Mutations in a nanobody modelled against ribosomal protein S20

A single phenylalanine was the only aromatic residue in the surface patch examined here. The target, ribosomal protein S20 from a marine sediment metagenome (possibly one domain of it), was rich in arginine and lysine, and the binder was a 113-residue nanobody. All structures and binding changes were predicted by computation, and none was checked experimentally.

Target sequence: MARRRRTIFFPPKSPRLARAISITSPEQFRKSISRVRKLKGISSTTKKRALVLAKNRAAAQLKRKTLSTGERRQFTAITKIKIPKL

Starting nanobody: DVQLQASGGGSVQAGGSLRLSCVASQNIVKKYFMGWYRQVPGSQRERVALIFGDGTNYAGSVEGRFTISRDNAKNSIYLQMNNLKPEDSAVYYCRAESVYDYWGQGTQVTVSS

A model of the two together, with the target as the first chain:
């Protein structure tokens, strides 16, 4: 099943958001929220969409066959982090 | 936008070595899932190696022979390929995956008997 075709719309990619957001650990994702909040010239809606997309990508990693227990724990933790008002 | 530029492919005899490089145009390598994938004609791309945080993961067919590494200062990842076999012949792609999903151009690896 082609996941890309089923998505009606992906937000436009932003180099500033690409550089600000990391899903390598829960700690890095929390730092990402802080960095994204500080970005000027990007709407709160665009910021939230990017952080939600990052969480969805972390959740997608949980479906992989070759995921260690440590990796699974970290991605699960990221999916539980609430995105505050931006 | 972010671009990934893969290089280092070539032709080598079985038992030989090659080192692939992938440079990102933005400072993302520390923050992203970075990986190498390969594809032979008629097949889907398969994951060869992944570097994530402080950990690495390899396909069983390459474990012990291939090593992925990262240089955050150069915004690059590498794939050291040792003891190459004809079945390692493929186009190799680097991938950066996080909030966005980026693929590099392929670099051809050809291993002769």
């Amino acid at each position: 099943m082609a996941r890309r075709r089923r998505t009606i719309f992906f937000p436009p990619k932003s180099p500033r958001l690409a550089r600000a957001i990391s899903i390598t650990s829960p700690e890095q994702f929390r730092k990402s929220i802080s960095r994204v909040r500080k970005l000027k010239g990007i709407s709160s809606t665009t910021k939230k969409r990017a952080l939600v997309l990052a969480k969805n990508r972390a959740a997608a990693q949980l479906k992989r066959k070759t995921l260690s227990t440590g990796e699974r724990r970290q991605f699960t933790a990221i999916t539980k982090i609430k995105i505050p008002k931006l | 936008d972010v671009q990934l530029q893969a290089s280092g492919g070539g032709s080598v005899q079985a038992g030989g070595s090659l080192r692939l490089s992938c440079v990102a145009s933005q400072n993302i390598v520390k923050k992203y899932f970075m990986g190498w994938y390969r594809q032979v004609p008629g097949s889907q791309r398969e994951r060869v190696a992944l570097i994530f945080g402080d950990g690495t993961n390899y396909a069983g067919s390459v474990e012990g022979r291939f090593t992925i590494s990262r240089d955050n200062a150069k915004n690059s990842i590498y794939l050291q390929m040792n003891n190459l076999k004809p079945e390692d012949s493929a186009v190799y792609y680097c991938r950066a995956e996080s909030v966005y999903d980026y693929w590099g151009q392929g670099t051809q690896v050809t291993v002769s008997s």

Residues were numbered sequentially along each chain, not by an antibody scheme. Each candidate was made from, and compared with, the best design so far.

Candidate 1. Predicted binding improved after K31N in CDR1. The starting nanobody had no reliable placement on the target, whereas the new Asn31 rested against target Ser22. Removing a positive charge probably eased the approach to so basic a protein. The mutation was kept.

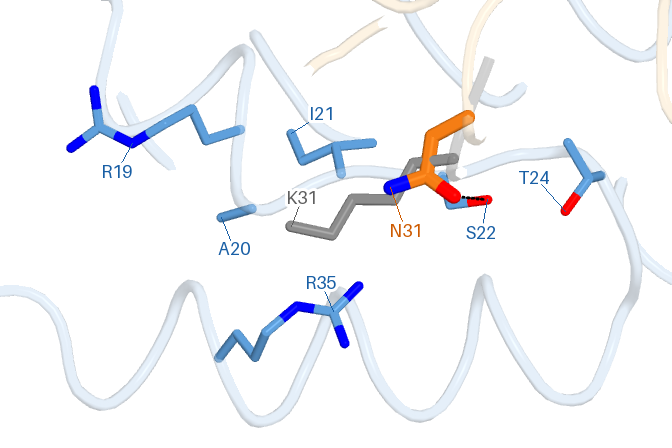
K31N beside target Arg19, Ser22 and Arg35, with the old side chain gray, the new one orange and target residues blue. These views use one predicted model apiece and draw its polar contacts as dashes; the text goes by what most predictions agree on, which may be fewer bonds.

Candidate 2. The variant with E97Q and D101Y in CDR3 was predicted to bind far less well. Binder Glu97 had formed a salt bridge with target Arg57, and Asp101 had hydrogen-bonded through its backbone to target Lys13. The variant could not be placed reliably. Losing two negative charges near basic residues was a plausible cause, although the mutations were not tested separately.

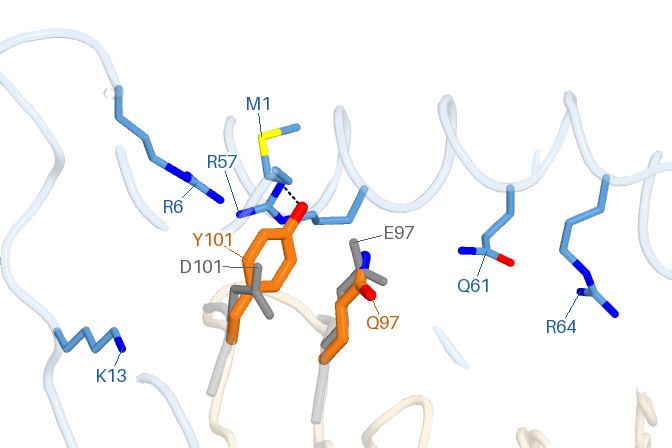
E97Q and D101Y with target Lys13, Arg57, Gln61 and Arg64.

Candidate 3. F33Y in CDR1 hindered predicted binding. Binder Phe33 had packed against target Ile23, Gln61 and Phe75, but tyrosine retained only Phe75. The added hydroxyl may have fitted poorly in this largely nonpolar spot. New hydrogen bonds from binder Ser98 and Tyr100 to the target backbone did not compensate.

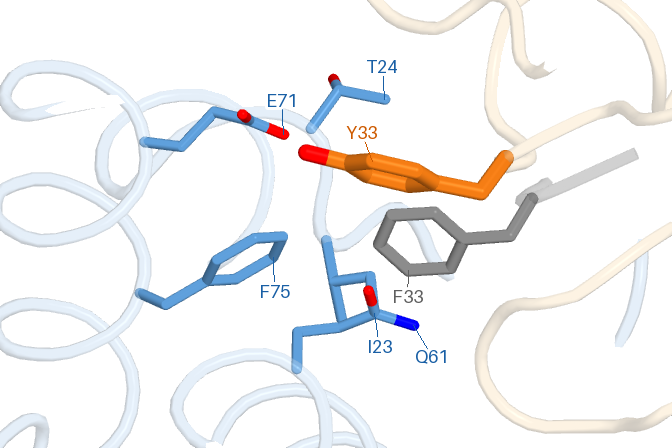
F33Y with target Ile23, Gln61 and Phe75.

Candidate 4. When F52M was introduced into CDR2, modelled binding declined. Binder Phe52 had lain against target Glu71, while methionine touched Thr24 and Phe75 instead. Binder Tyr100 also gained a hydrogen bond to the backbone of target Ser14. The contacts did not clearly explain the decline, though a flexible chain may have packed less firmly than the ring.

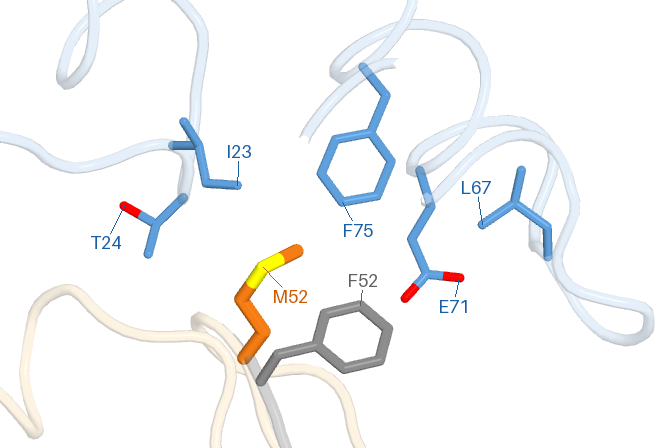
F52M with target Thr24, Glu71 and Phe75.

Candidate 5. For S98Q with Y100A in CDR3, the prediction was far weaker binding. Binder Ser98 had made a backbone hydrogen bond to target Arg57, and Tyr100 had covered target Lys13, Ser14, Leu17, Ala18 and Leu53. No dependable binding position remained. Alanine could hardly replace so broad a ring contact, but the glutamine may also have contributed.

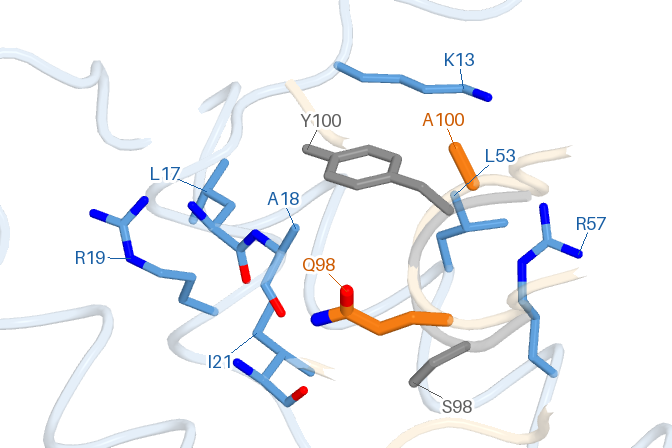
S98Q and Y100A, laid onto the earlier design's pose, with target Lys13, Leu17, Leu53 and Arg57.

Candidate 6. Predicted binding was reduced after G55I in CDR2. Binder Gly55 had made no lasting contact, and isoleucine reached target Glu71. The hydrogen bond from binder Tyr100 to the target Ser14 backbone appeared again. A branched hydrocarbon was probably a poor neighbour for a carboxylate, or it may have strained the loop.

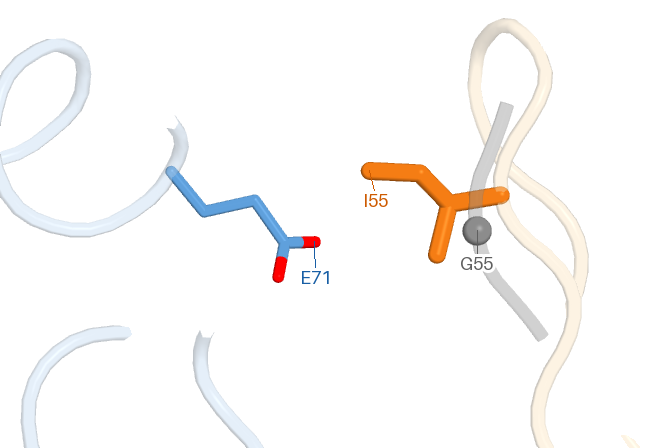
G55I with target Glu71.

Candidate 7. The Y32G variant, altered in CDR1, outperformed the best design so far in predicted binding. Binder Tyr32 had packed on target Ala18 and hydrogen-bonded to its backbone, whereas glycine only grazed Ile23 and Thr24. However, binder Asn31 gained hydrogen bonds to the backbone of target Ala18 and Arg19, and binder Val2 met target Pro15. Removing the ring apparently let Asn31 settle against the target, outweighing lost contacts with target Glu71 and Leu53. Y32G joined K31N.

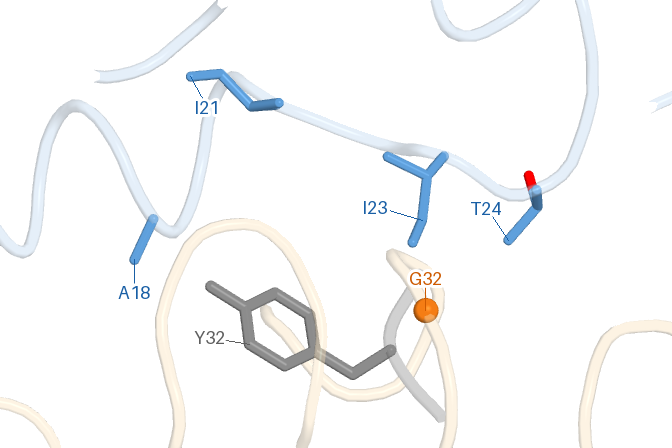
Y32G with target Ala18, Ile21, Ile23 and Thr24.

Candidate 8. L50F in CDR2 was roughly neutral for predicted binding. Binder Leu50 had only brushed target Arg64, and phenylalanine packed against it. Aromatic rings often pair well with arginine, but this added contact brought no evident benefit, and leucine was retained.

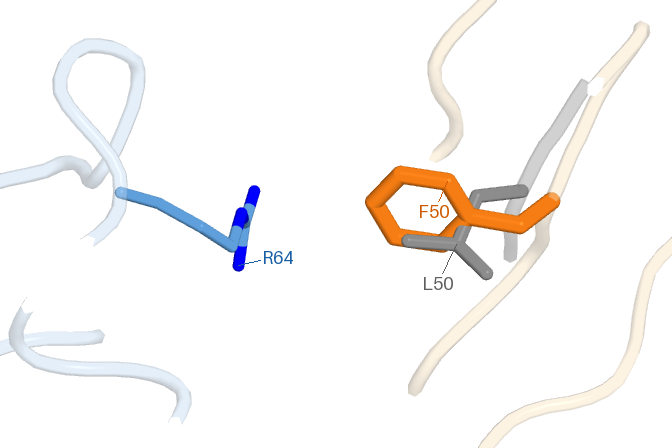
L50F with target Arg64.

Candidate 9. When F33V in CDR1 and G55S in CDR2 were introduced together, modelled binding improved greatly. Binder Val33 kept the contacts with target Gln61 and Phe75, and Ser55 hydrogen-bonded to target Glu71, which glycine had not engaged. Binder Tyr37 gained a hydrogen bond to target Arg64, and Leu50 packed against the same arginine. Binder Phe52 moved from target Ile23 and Thr24 to Glu71, while Asn31 lost a hydrogen bond to the target Ile21 backbone. The smaller valine may have allowed a closer fit while serine supplied a partner for the carboxylate, but neither could be credited alone. Both were carried forward.

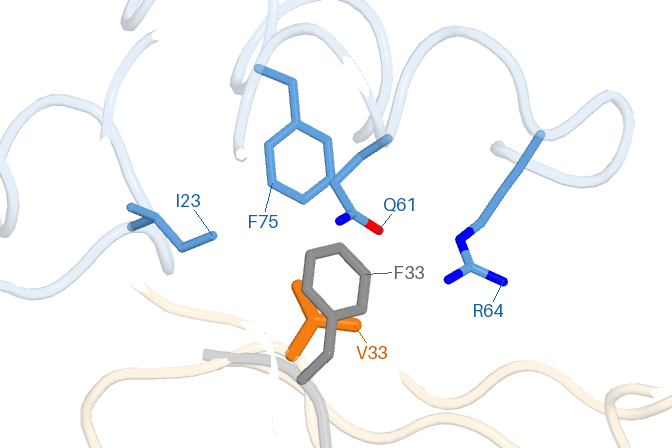
F33V with target Ile23, Gln61, Arg64 and Phe75.

Candidate 10. For V99F with Y100Q in CDR3, the prediction was much poorer binding. Binder Val99 had sat among target Ala18, Ile21, Ala50, Leu53 and Ala54. Tyr100 had combined broad packing with a hydrogen bond to the target Ser14 backbone. The variant had no reliable placement. Phenylalanine may have overfilled the nonpolar pocket, glutamine may have failed to replace the ring, or both.

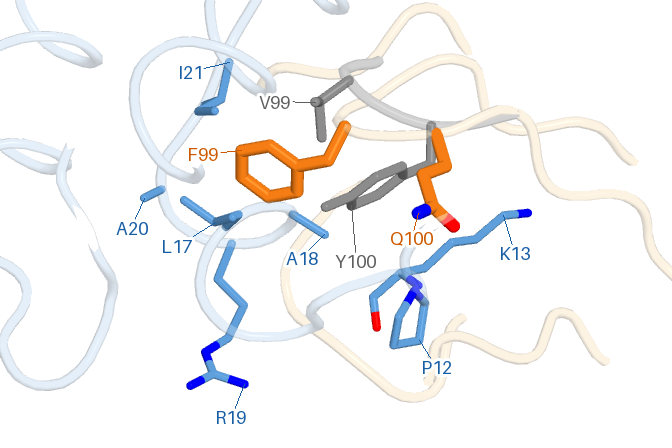
V99F and Y100Q, laid onto the earlier design's pose, with target Lys13, Leu17, Ala18 and Ile21.

Candidate 11. Predicted binding fell after T56G in CDR2. Binder Thr56 had touched target Glu71 only lightly, and glycine made no persistent contact. Larger changes lay elsewhere: binder Val33 left target Phe75, and Tyr37 lost its hydrogen bond to target Arg64, although Phe52 gained target Thr24. Threonine may therefore have served mainly to hold the loop in shape.

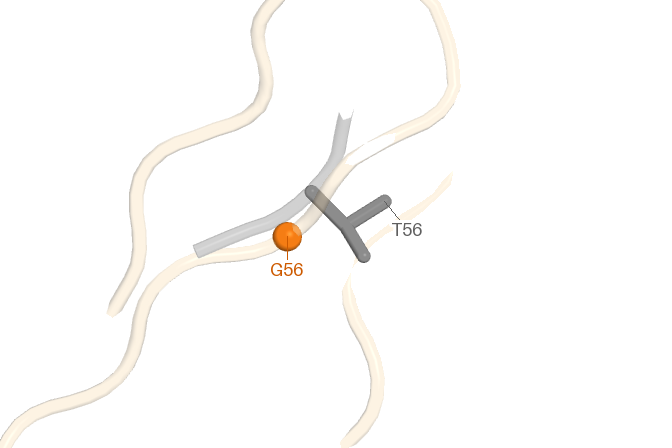
T56G, with no target residue close enough to be drawn.

Candidate 12. The variant with L50F and N57T in CDR2 underperformed the best design so far in predicted binding. Either residue at binder position 50 packed against target Arg64. Binder Asn57 had hydrogen-bonded to both the backbone and side chain of target Thr66, whereas threonine merely rested on it. Binder Val2 also left target Pro15, while Asp1 reached target Lys13. The lost hydrogen bonds were the likelier cause, since L50F had been neutral in an earlier background.

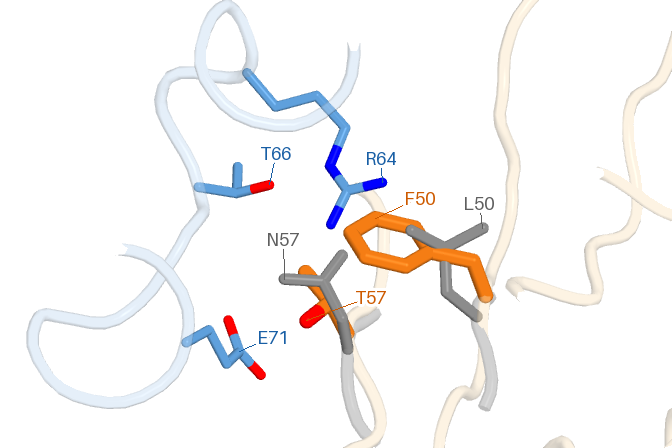
L50F and N57T with target Arg64, Thr66 and Glu71.

Candidate 13. N31K with V33F, restoring two original CDR1 residues, severely hindered predicted binding. Binder Lys31 kept most of the asparagine's contacts, but lost the hydrogen bond to the target Ala18 backbone and put a positive charge near target Arg35. Binder Phe33 added a contact with target Ile23. Meanwhile, binder Tyr37 and Leu50 disengaged from target Arg64, and Phe52 moved from target Glu71 back to Ile23 and Thr24. Charge repulsion and excess bulk were both plausible causes, and Ser55 did not protect against the loss.

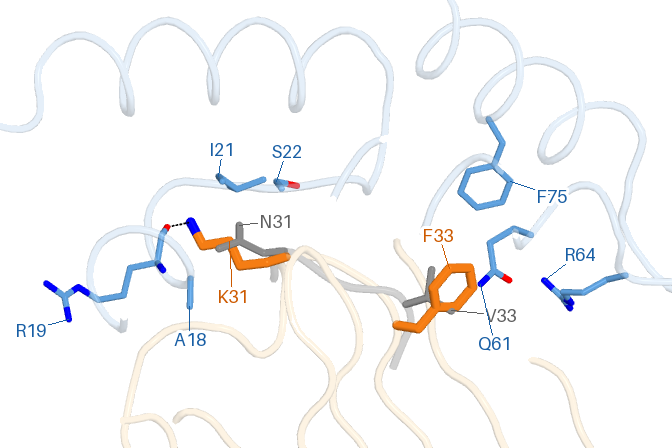
N31K and V33F with target Ala18, Arg19, Arg64 and Phe75.

Candidate 14. When G32L in CDR1 and Y100K in CDR3 were introduced, modelled binding declined sharply. Binder Gly32 had only skimmed target Thr24, while Tyr100 had lain across target Lys13, Ser14, Ala18 and Leu53. The variant could not be positioned with confidence. Leucine may have crowded CDR1, and lysine exchanged the ring for a positive charge where target Lys13 had been a neighbour. Their effects could not be separated.

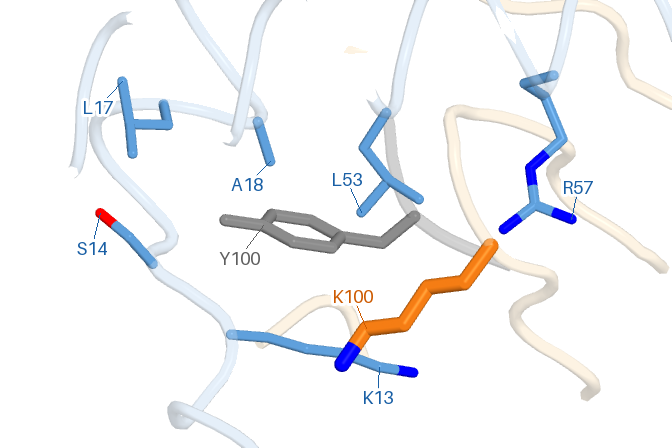
Y100K, laid onto the earlier design's pose, with target Lys13, Ser14, Leu53 and Arg57.

Candidate 15. For V99I in CDR3, the prediction was essentially no difference. Isoleucine kept the valine's contacts with target Ala18, Ala50 and Leu53, exchanged Ile21 and Ala54 for Leu17, and added a backbone hydrogen bond to Arg57. Binder Val2 lost target Pro15, and binder Asn57 lost a hydrogen bond to target Thr66. The pocket appeared to tolerate one more carbon without rewarding it, so valine stayed.

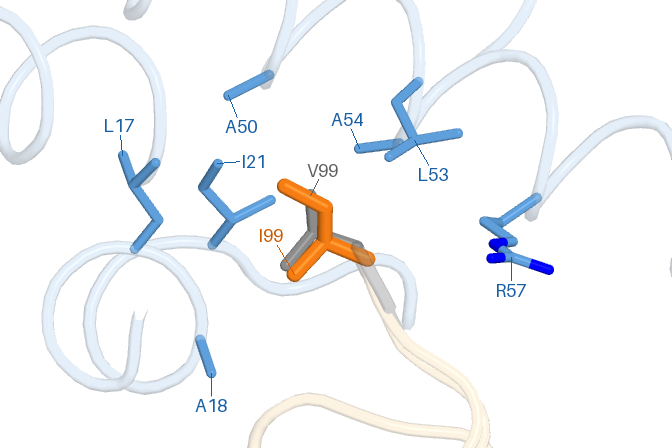
V99I with target Leu17, Ala18, Ile21, Ala50, Leu53 and Ala54.

Candidate 16. Predicted binding was greatly reduced after I28T in CDR1 and S98F in CDR3. Binder Ile28 had packed against target Ala18 and Arg19, but threonine held no stable contact. Binder Phe98 lay against target Asn56 and lacked the serine's backbone hydrogen bond to target Arg57. Binder Val99 also left target Leu53, and Val2 left target Pro15. The bulky ring may have displaced CDR3 while the smaller, polar threonine loosened CDR1.

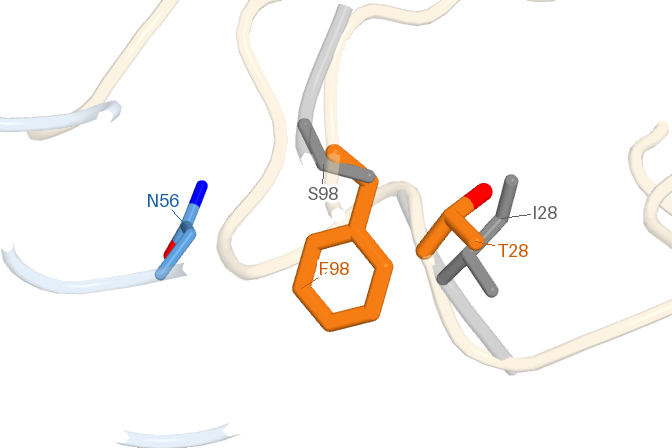
I28T and S98F with target Asn56, the old binder laid onto the new pose.

Candidate 9, carrying K31N, Y32G, F33V and G55S, was the best design overall. Its modelled interface was confident, and it was predicted to bind far better than the starting nanobody.

Final nanobody: DVQLQASGGGSVQAGGSLRLSCVASQNIVKNGVMGWYRQVPGSQRERVALIFGDSTNYAGSVEGRFTISRDNAKNSIYLQMNNLKPEDSAVYYCRAESVYDYWGQGTQVTVSS

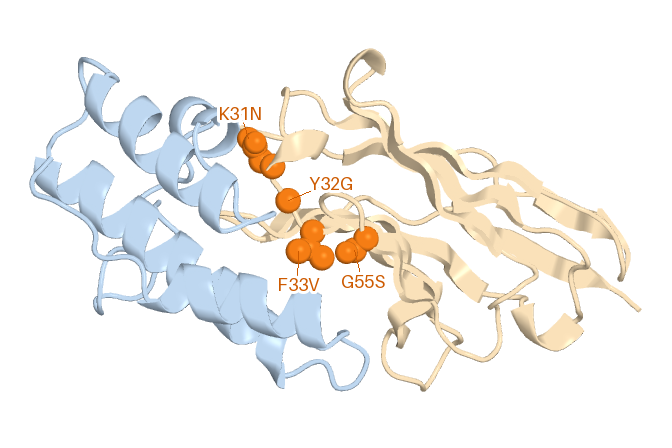
The final complex, with the target pale blue, the binder pale orange and side chains that differ from the start as orange spheres.

In CDR1, the predictions favored a neutral hydrogen-bonding residue, Asn31, against the backbone of target Ala18 and Arg19, with glycine beside it at position 32. The best design also placed nonpolar Ile28 on those target residues and compact Val33 on target Gln61 and Phe75. In CDR2, the predictions favored a ring at 52 and threonine at 56, together with small polar partners for the target's side chains: Ser55 for Glu71 and Asn57 for Thr66.

In CDR3, they favored valine or isoleucine at 99 for the target's nonpolar pocket, and retention of Ser98, aromatic Tyr100 and acidic Glu97 and Asp101. Apart from position 99, this CDR3 evidence came only from paired mutations. In the final model, binder Glu97 formed its salt bridge with target Arg64, which binder Tyr37 and Leu50 also engaged. The predictions disfavored added positive charge, removal of the CDR3 acids, bulky side chains at 32, 33 and 55, and replacement of Tyr100, even where a variant gained new contacts.